# Side-chain replacements in a minibinder against a Bosea DUF6894 protein

The target was the DUF6894 domain-containing protein from Bosea sp. PAMC 26642.

Target sequence: MPKFYFTTDNGKVVDADDEGVELPDYIAAKDEAQNALVDIIRERLPNGEHADFKVEVQDETGDAIYLALMKFEAGNPKEKATMDQQAIDEAVADVAAAINSMGQSALR

Starting binder sequence: SPNELRISGSIERIRVKGRDVVRIQVEVVFRGYLVRSILQLIDDGIPESTALALQSELADIAVSVVRAN

Modelled complex:
Amino acid sequence: MPKFYFTTDNGKVVDADDEGVELPDYIAAKDEAQNALVDIIRERLPNGEHADFKVEVQDETGDAIYLALMKFEAGNPKEKATMDQQAIDEAVADVAAAINSMGQSALR
Amino acid sequence: SPNELRISGSIERIRVKGRDVVRIQVEVVFRGYLVRSILQLIDDGIPESTALALQSELADIAVSVVRAN
Repeated sequence: MPKFYFTTDNGKVVDADDEGVELPDYIAAKDEAQNALVDIIRERLPNGEHADFKVEVQDETGDAIYLALMKFEAGNPKEKATMDQQAIDEAVADVAAAINSMGQSALR
Repeated sequence: SPNELRISGSIERIRVKGRDVVRIQVEVVFRGYLVRSILQLIDDGIPESTALALQSELADIAVSVVRAN
């Protein structure tokens, strides 16, 4: 089975997996990345009033092949409209930067 | 009412820097406390059922946070 490597960032600690996980295919690796993201979010909350989470998947060549990002924010409903626009602008910038970083590695 | 839990969300398929991206949003409001989650995934054919399941997981998390505050 192919081996995949998962780098996770829970907003405080980056954990780069150097052992890897043998999974049947890329679809399984994506599912695992999505599950891993949910898990690290649950582990940190409710302590995160603002937190950015990331999971990146690399193949055996070290190339980044999948990405999941999450932005969590808490606030006052009276400020919702401002929070919405700022959070969306930041989320777009974050994913754009991550995609550009993947472009430096050979993408599939 | 102040004891009413309000949950809303969206799922959008967008294009960012030449890549397809799924954006999954959840907002939860309870007793004057708001939580918003924005999840973005590379969209290489994510089924709608998968996106909805992830949105549901995010909603559960957000509800837990607002109820704790």

All structures and binding effects described here were predicted by a model, and none was measured in an experiment.

## 1. I46A/I61V

The starting binder served as the first reference. Its loop residue Ile46 grazed target Gln34 and Tyr66, while Ile61, in its helix, lay against target Ile41, Arg42 and Leu45. Shortening both gave a far poorer predicted binder.

The binder took a different pose, with neither Ala46 nor Val61 in stable contact. Lost hydrophobic bulk may have loosened the fit, but the two effects could not be separated.

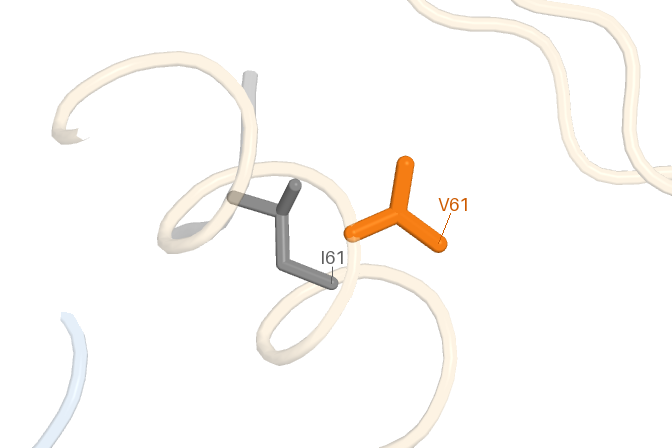
I61V, with the old binder laid onto the new pose and the old side chain gray and the new orange; target residues, blue in close-ups, are too distant to appear here. Only one of the repeated predictions is pictured each time, with dashes for its possible hydrogen bonds; the text counts only contacts that most of the models share.

## 2. K17I/I46A

Binder Lys17, a loop residue resting on target Ala96, became isoleucine, and Ile46, near target Gln34 and Tyr66, again became alanine. The calculation strongly disfavored the pair.

No reliable pose emerged. Sharing I46A with design 1 cast suspicion on that replacement, although it was never tested alone.

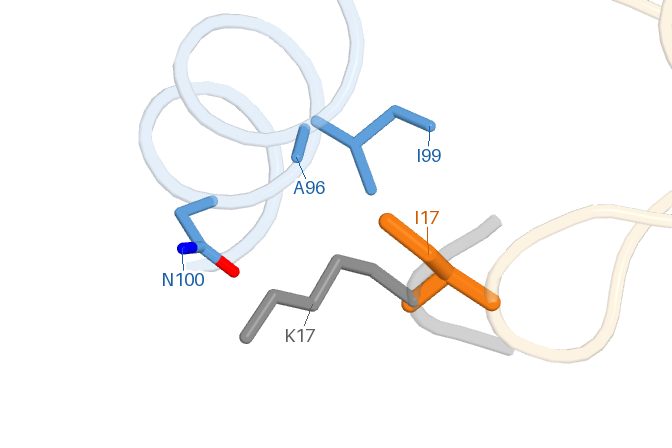
K17I laid onto the reference pose, with target Ala96, Ile99 and Asn100.

## 3. Y33N/I61Y

Tyr33, in the binder's third strand, had covered target Ala74, and Ile61 had met target Ile41, Arg42 and Leu45. With both replaced, the design scored below the reference.

Asn33 only brushed target Gly75 and Pro77, while Tyr61 reached target Ile41, Arg44, Met70 and Phe72. Elsewhere, binder Leu58 gained target Ile41, but binder Ile42, Leu54 and Val65 each lost some packing. Either removing one ring or accommodating the other could have been costly.

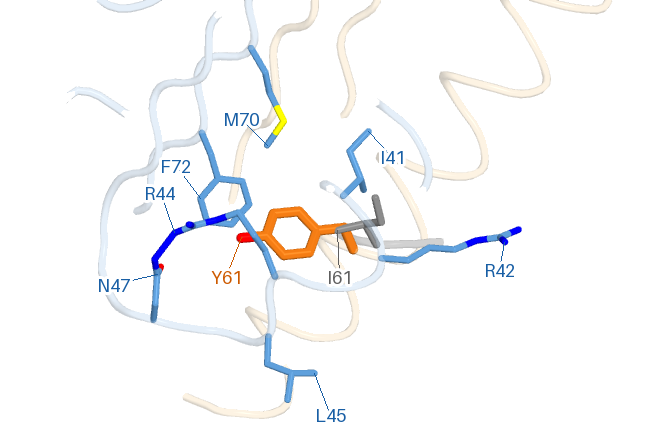
I61Y among target Ile41, Arg42, Arg44, Leu45, Met70 and Phe72.

## 4. E27K

Glu27, in the binder's second strand, formed a salt bridge with target Lys80 but also sat near the like-charged target Asp84. Reversing its charge produced a much poorer predicted binder.

The complex could not be modelled with confidence. Repulsion from target Lys80 plausibly outweighed any attraction to Asp84.

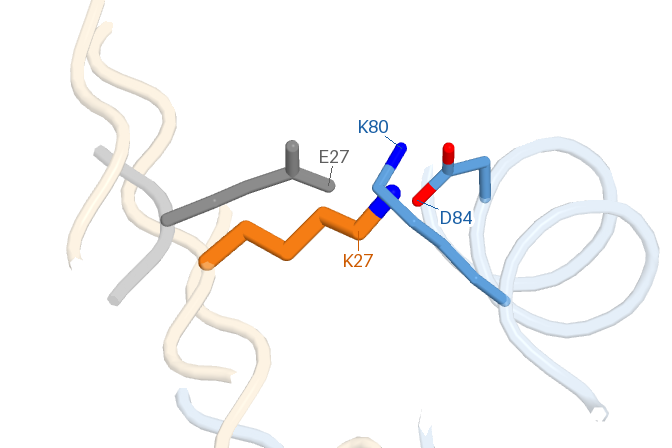
E27K laid onto the reference pose, beside target Lys80 and Asp84.

## 5. V21I/V65F

Two binder valines were enlarged: Val21, in the second strand and just within reach of target Val95 and Ile99, and Val65, in the helix against target Leu45 and Phe72. The design scored far below the reference.

Its placement on the target was uncertain, leaving no contacts to explain the result. Crowding at either site was one possibility.

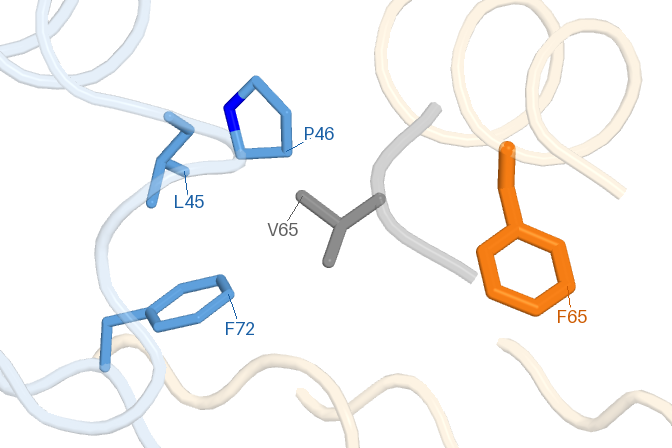
V65F laid onto the reference pose, with target Leu45, Pro46 and Phe72.

## 6. D44E

Binder loop residue Asp44 lay against target Tyr26 and Lys30, hydrogen-bonding to the former and forming a salt bridge with the latter. Lengthening it to glutamate was heavily disfavored by the calculation.

The pose shifted, Glu44 found no lasting partner, and binder Ile42 and Leu34 parted from target Tyr66 and Pro77, respectively. Since the charge was unchanged, the extra methylene probably disturbed the local geometry.

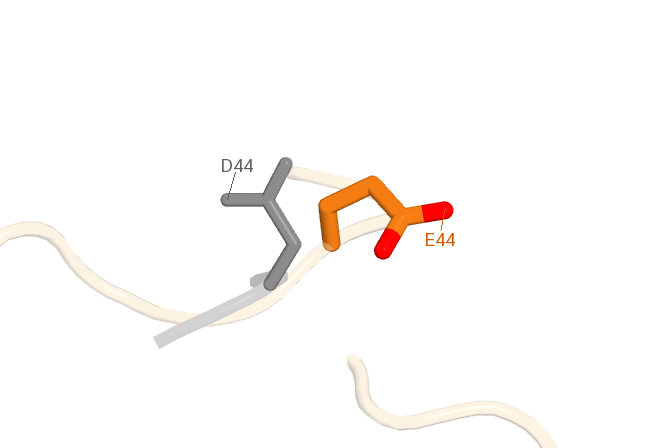
D44E, with the old binder laid onto the new pose and no target residue near enough to draw.

## 7. R19M/I46H

This design replaced binder Arg19, which leaned on target Ile99 from the second strand, and Ile46, at the fringe of target Gln34 and Tyr66. It was a far poorer predicted binder.

No trustworthy pose was obtained. Every design that altered Ile46 had fared badly, hinting that it supported the binder's loop, but each also carried another replacement.

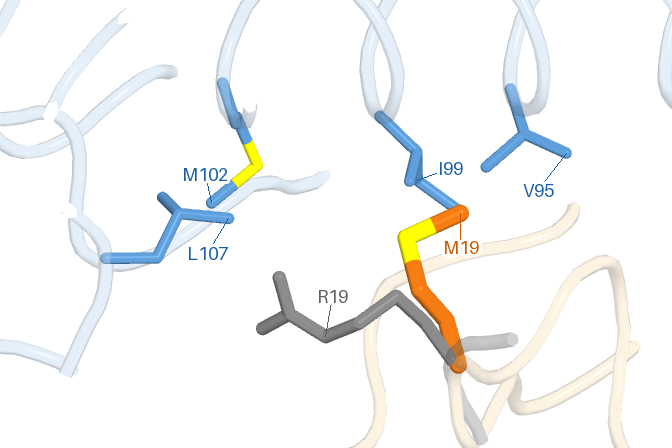
R19M laid onto the reference pose, with target Val95, Ile99, Met102 and Leu107.

## 8. V16I

Val16, in the binder's first strand, touched Val95, Ala96 and Ile99 on a target helix. With isoleucine there, the design scored above the starting binder and became the reference.

Ile16 kept those contacts and also reached target Val92, one turn along the helix. Fuller coverage of this nonpolar face may have helped. The gain came even though binder Ile42 lost its contacts with target Tyr66 and binder Asp44 its hydrogen bond to target Tyr26.

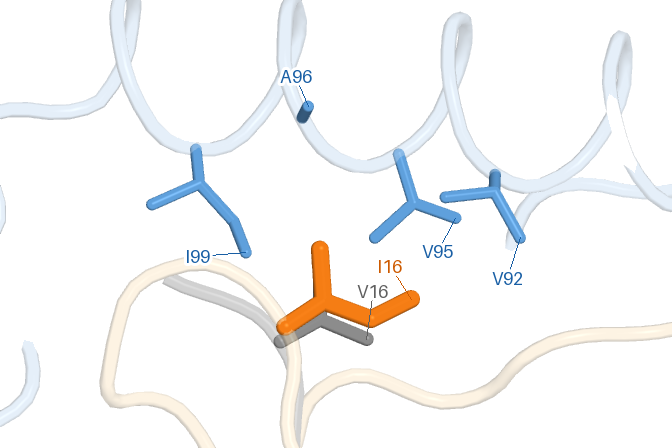
V16I against target Val92, Val95, Ala96 and Ile99.

## 9. S37M/I42V

Both replacements fell in the binder's third strand. Ser37 had scarcely reached target Met70, Lys71 and Phe72, while Ile42 paired its backbone with target Leu67 and contacted Leu67, Val95 and Ile99. The calculation favored this design, and both changes were carried forward with V16I.

Met37 settled against target Ile41, Met70 and Phe72. Val42 kept the backbone bond and the packing, except with target Val95. A flexible, nonpolar methionine filling underused space seemed the likelier source of the gain, though it was not isolated.

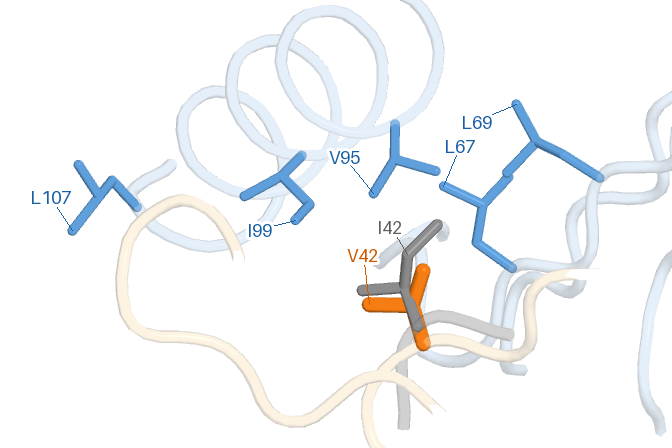
I42V with target Leu67, Leu69, Val95, Ile99 and Leu107.

## 10. M37R/Q40L

Binder Met37 occupied the patch formed by target Ile41, Met70 and Phe72. Further along the strand, Gln40 paired with target Leu69, touched Ala91 and Val95, and hydrogen-bonded to the Ala91 backbone. Replacing them with arginine and leucine put the design far below the reference.

The model found no dependable pose. Placing a charge on a hydrophobic patch was a likely penalty, although leucine at position 40 could also have contributed.

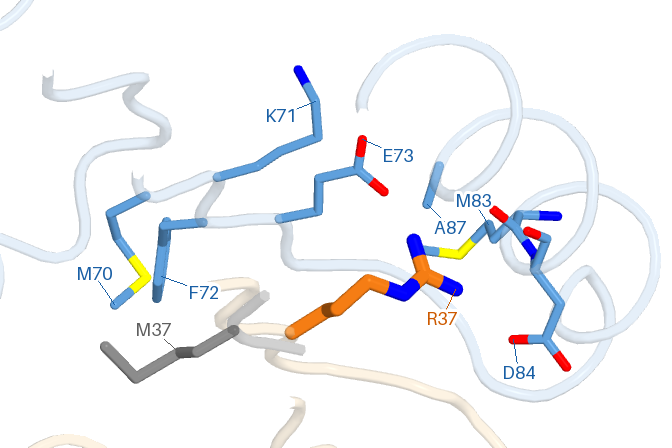
M37R laid onto the reference pose, with target residues including Met70, Phe72, Glu73 and Asp84.

## 11. I16D/V35I

Binder Ile16 spanned target Val92, Val95, Ala96 and Ile99, and Val35, in the third strand, touched target Phe72. The double replacement scored about level with the reference and was not kept.

Asp16 retained only target Ile99, while Ile35 added target Ala74. Binder Val21, Leu41 and Asp43 gained contacts with target Val95, Tyr66 and Tyr26, respectively. These may have offset the lost packing, so a hydrophobic residue at position 16 appeared useful but not essential.

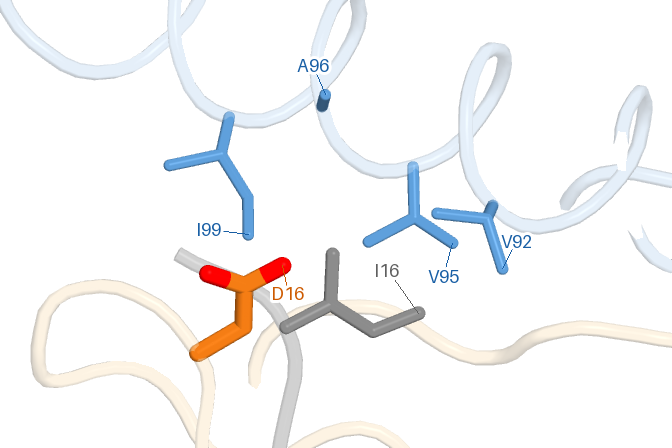
I16D facing target Val92, Val95, Ala96 and Ile99.

## 12. V35I/L54N

V35I, beside target Phe72, was now paired with a replacement of binder Leu54, a helix residue resting on target Gln34. The result was a poorer predicted binder.

Ile35 still met target Phe72, and Asn54 hydrogen-bonded to target Gln34. That bond may not have repaid the cost of desolvating asparagine, which also suits helices less well than leucine. A contribution from V35I could not be excluded.

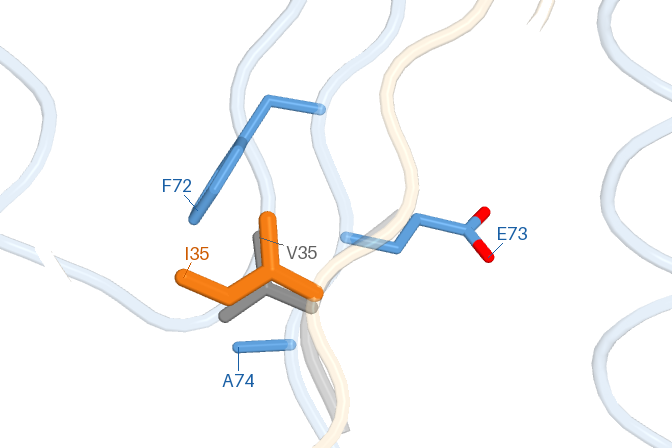
V35I beside target Phe72, Glu73 and Ala74.

## 13. V65S

Binder Val65, which touched target Phe72 in the reference, became serine. The calculation showed no clear preference, and valine stayed.

Ser65 contacted target Pro46 instead, and binder Leu41 picked up target Gln34. Tolerance of a small polar residue suggested that this position carried little of the interface.

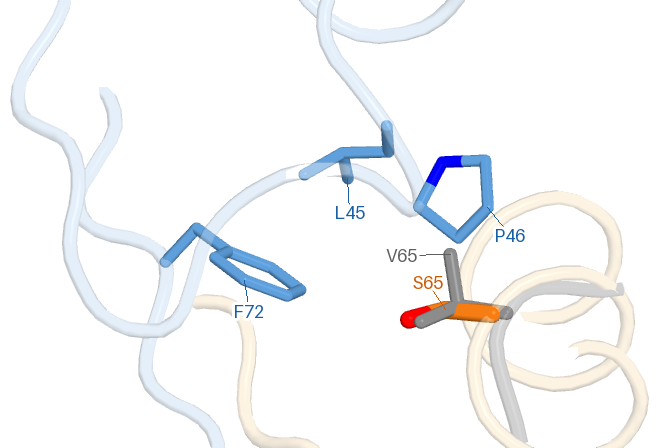
V65S near target Leu45, Pro46 and Phe72.

## 14. G32W/V65Y

Aromatic residues replaced binder Gly32, in a loop skimming target Gly75, Asn76 and Pro77, and Val65, next to target Phe72. Predicted binding was essentially unchanged, so the reference stood.

Trp32 remained only lightly engaged. Tyr65 contacted target Pro46, Phe72 and Ala74 and hydrogen-bonded to the Gly48 backbone, while binder Tyr33 lost target Ala74. The added contacts brought no net benefit, but they argued against blaming design 5 simply on a ring at position 65.

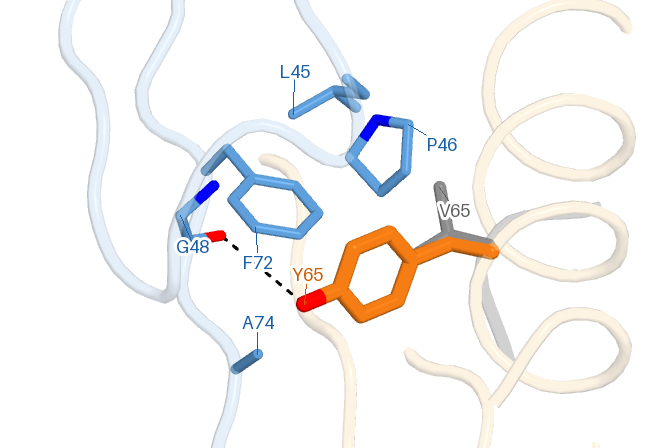
V65Y with target Leu45, Pro46, Gly48, Phe72 and Ala74.

## 15. Q40H/L41V

Binder Gln40 had hydrogen-bonded to the backbones of target Leu69 and Ala91 and lain against Ala91 and Val95, while its neighbor Leu41 touched target Ala68. Replacing both gave a better predicted binder, which became the reference.

His40 preserved the strand pairing and packing without the bond to target Ala91, and Val41 met target Tyr66. Binder Arg19, Tyr33 and Ile38 gained target Leu107, Gly75 and Ile88, respectively, while binder Leu58 lost target Met70. Valine's preference for strands or a better seating of histidine might have helped, but neither was tested alone.

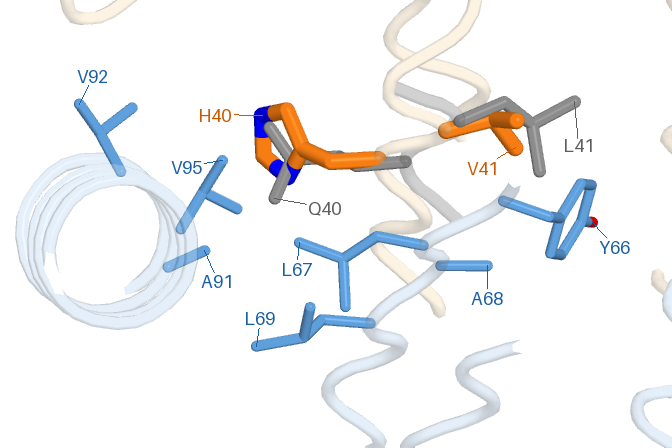
Q40H/L41V with target residues including Tyr66, Ala68, Leu69, Ala91 and Val95.

## 16. K17R

Binder Lys17, by now resting on target Ala96 and Ile99, was exchanged for arginine. The design scored about the same as the reference and was not adopted.

Arg17 made the same contacts, probably because either side chain could lay its aliphatic stem on the target helix.

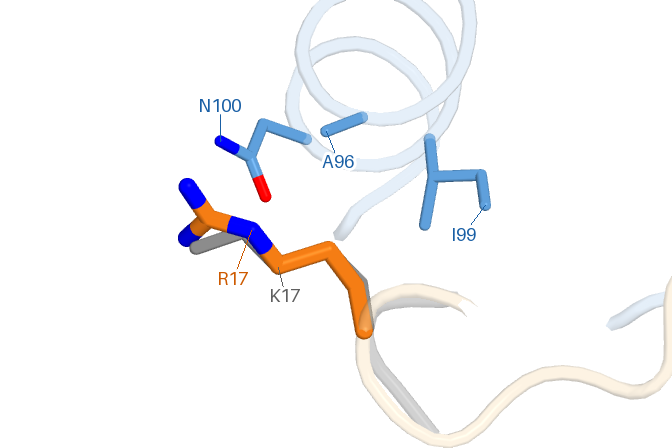
K17R beside target Ala96, Ile99 and Asn100.

## What the predictions favored against this target

Design 15 was the best overall. It carried V16I/S37M/Q40H/L41V/I42V, had a confidently modelled interface, and was a far better predicted binder than the start.

Final binder sequence: SPNELRISGSIERIRIKGRDVVRIQVEVVFRGYLVRMILHVVDDGIPESTALALQSELADIAVSVVRAN

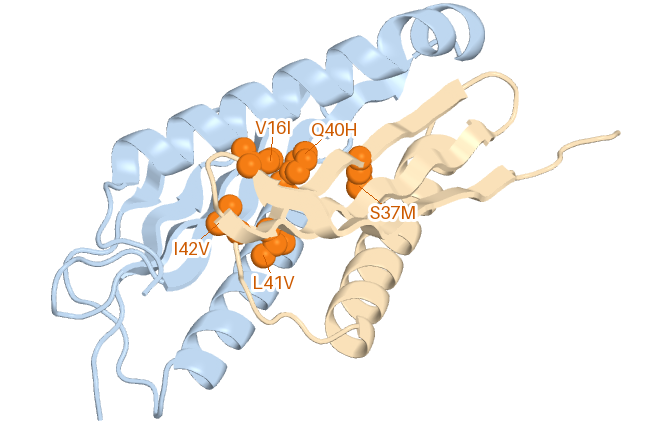
The final complex, with the target pale blue, the binder pale orange and side chains that differ from the start as orange spheres.

The predicted interface centered on the binder's third strand, where Leu34, Arg36, Ile38, His40 and Val42 paired through their backbones with target Gly75, Glu73, Lys71, Leu69 and Leu67. Around it, the predictions favored mostly nonpolar packing: binder Ile16 on the target helix from Val92 to Ile99, Met37 on target Met70 and Phe72 (introduced with Val42), and His40 together with Val41. Binder Leu54 and Ile61 supplied packing from the helix. Binder Arg36 formed salt bridges with target Glu73 and Asp84, as did binder Asp43 with target Lys30 and binder Glu57 with target Arg42.

The calculation disfavored lysine at binder position 27 and glutamate at 44. Evidence from paired replacements also argued, less directly, against a charge at 37, asparagine at 33 or 54, resizing Ile61 and replacing Ile46. Arginine at 17 and serine or tyrosine at 65 were tolerated without predicted gain.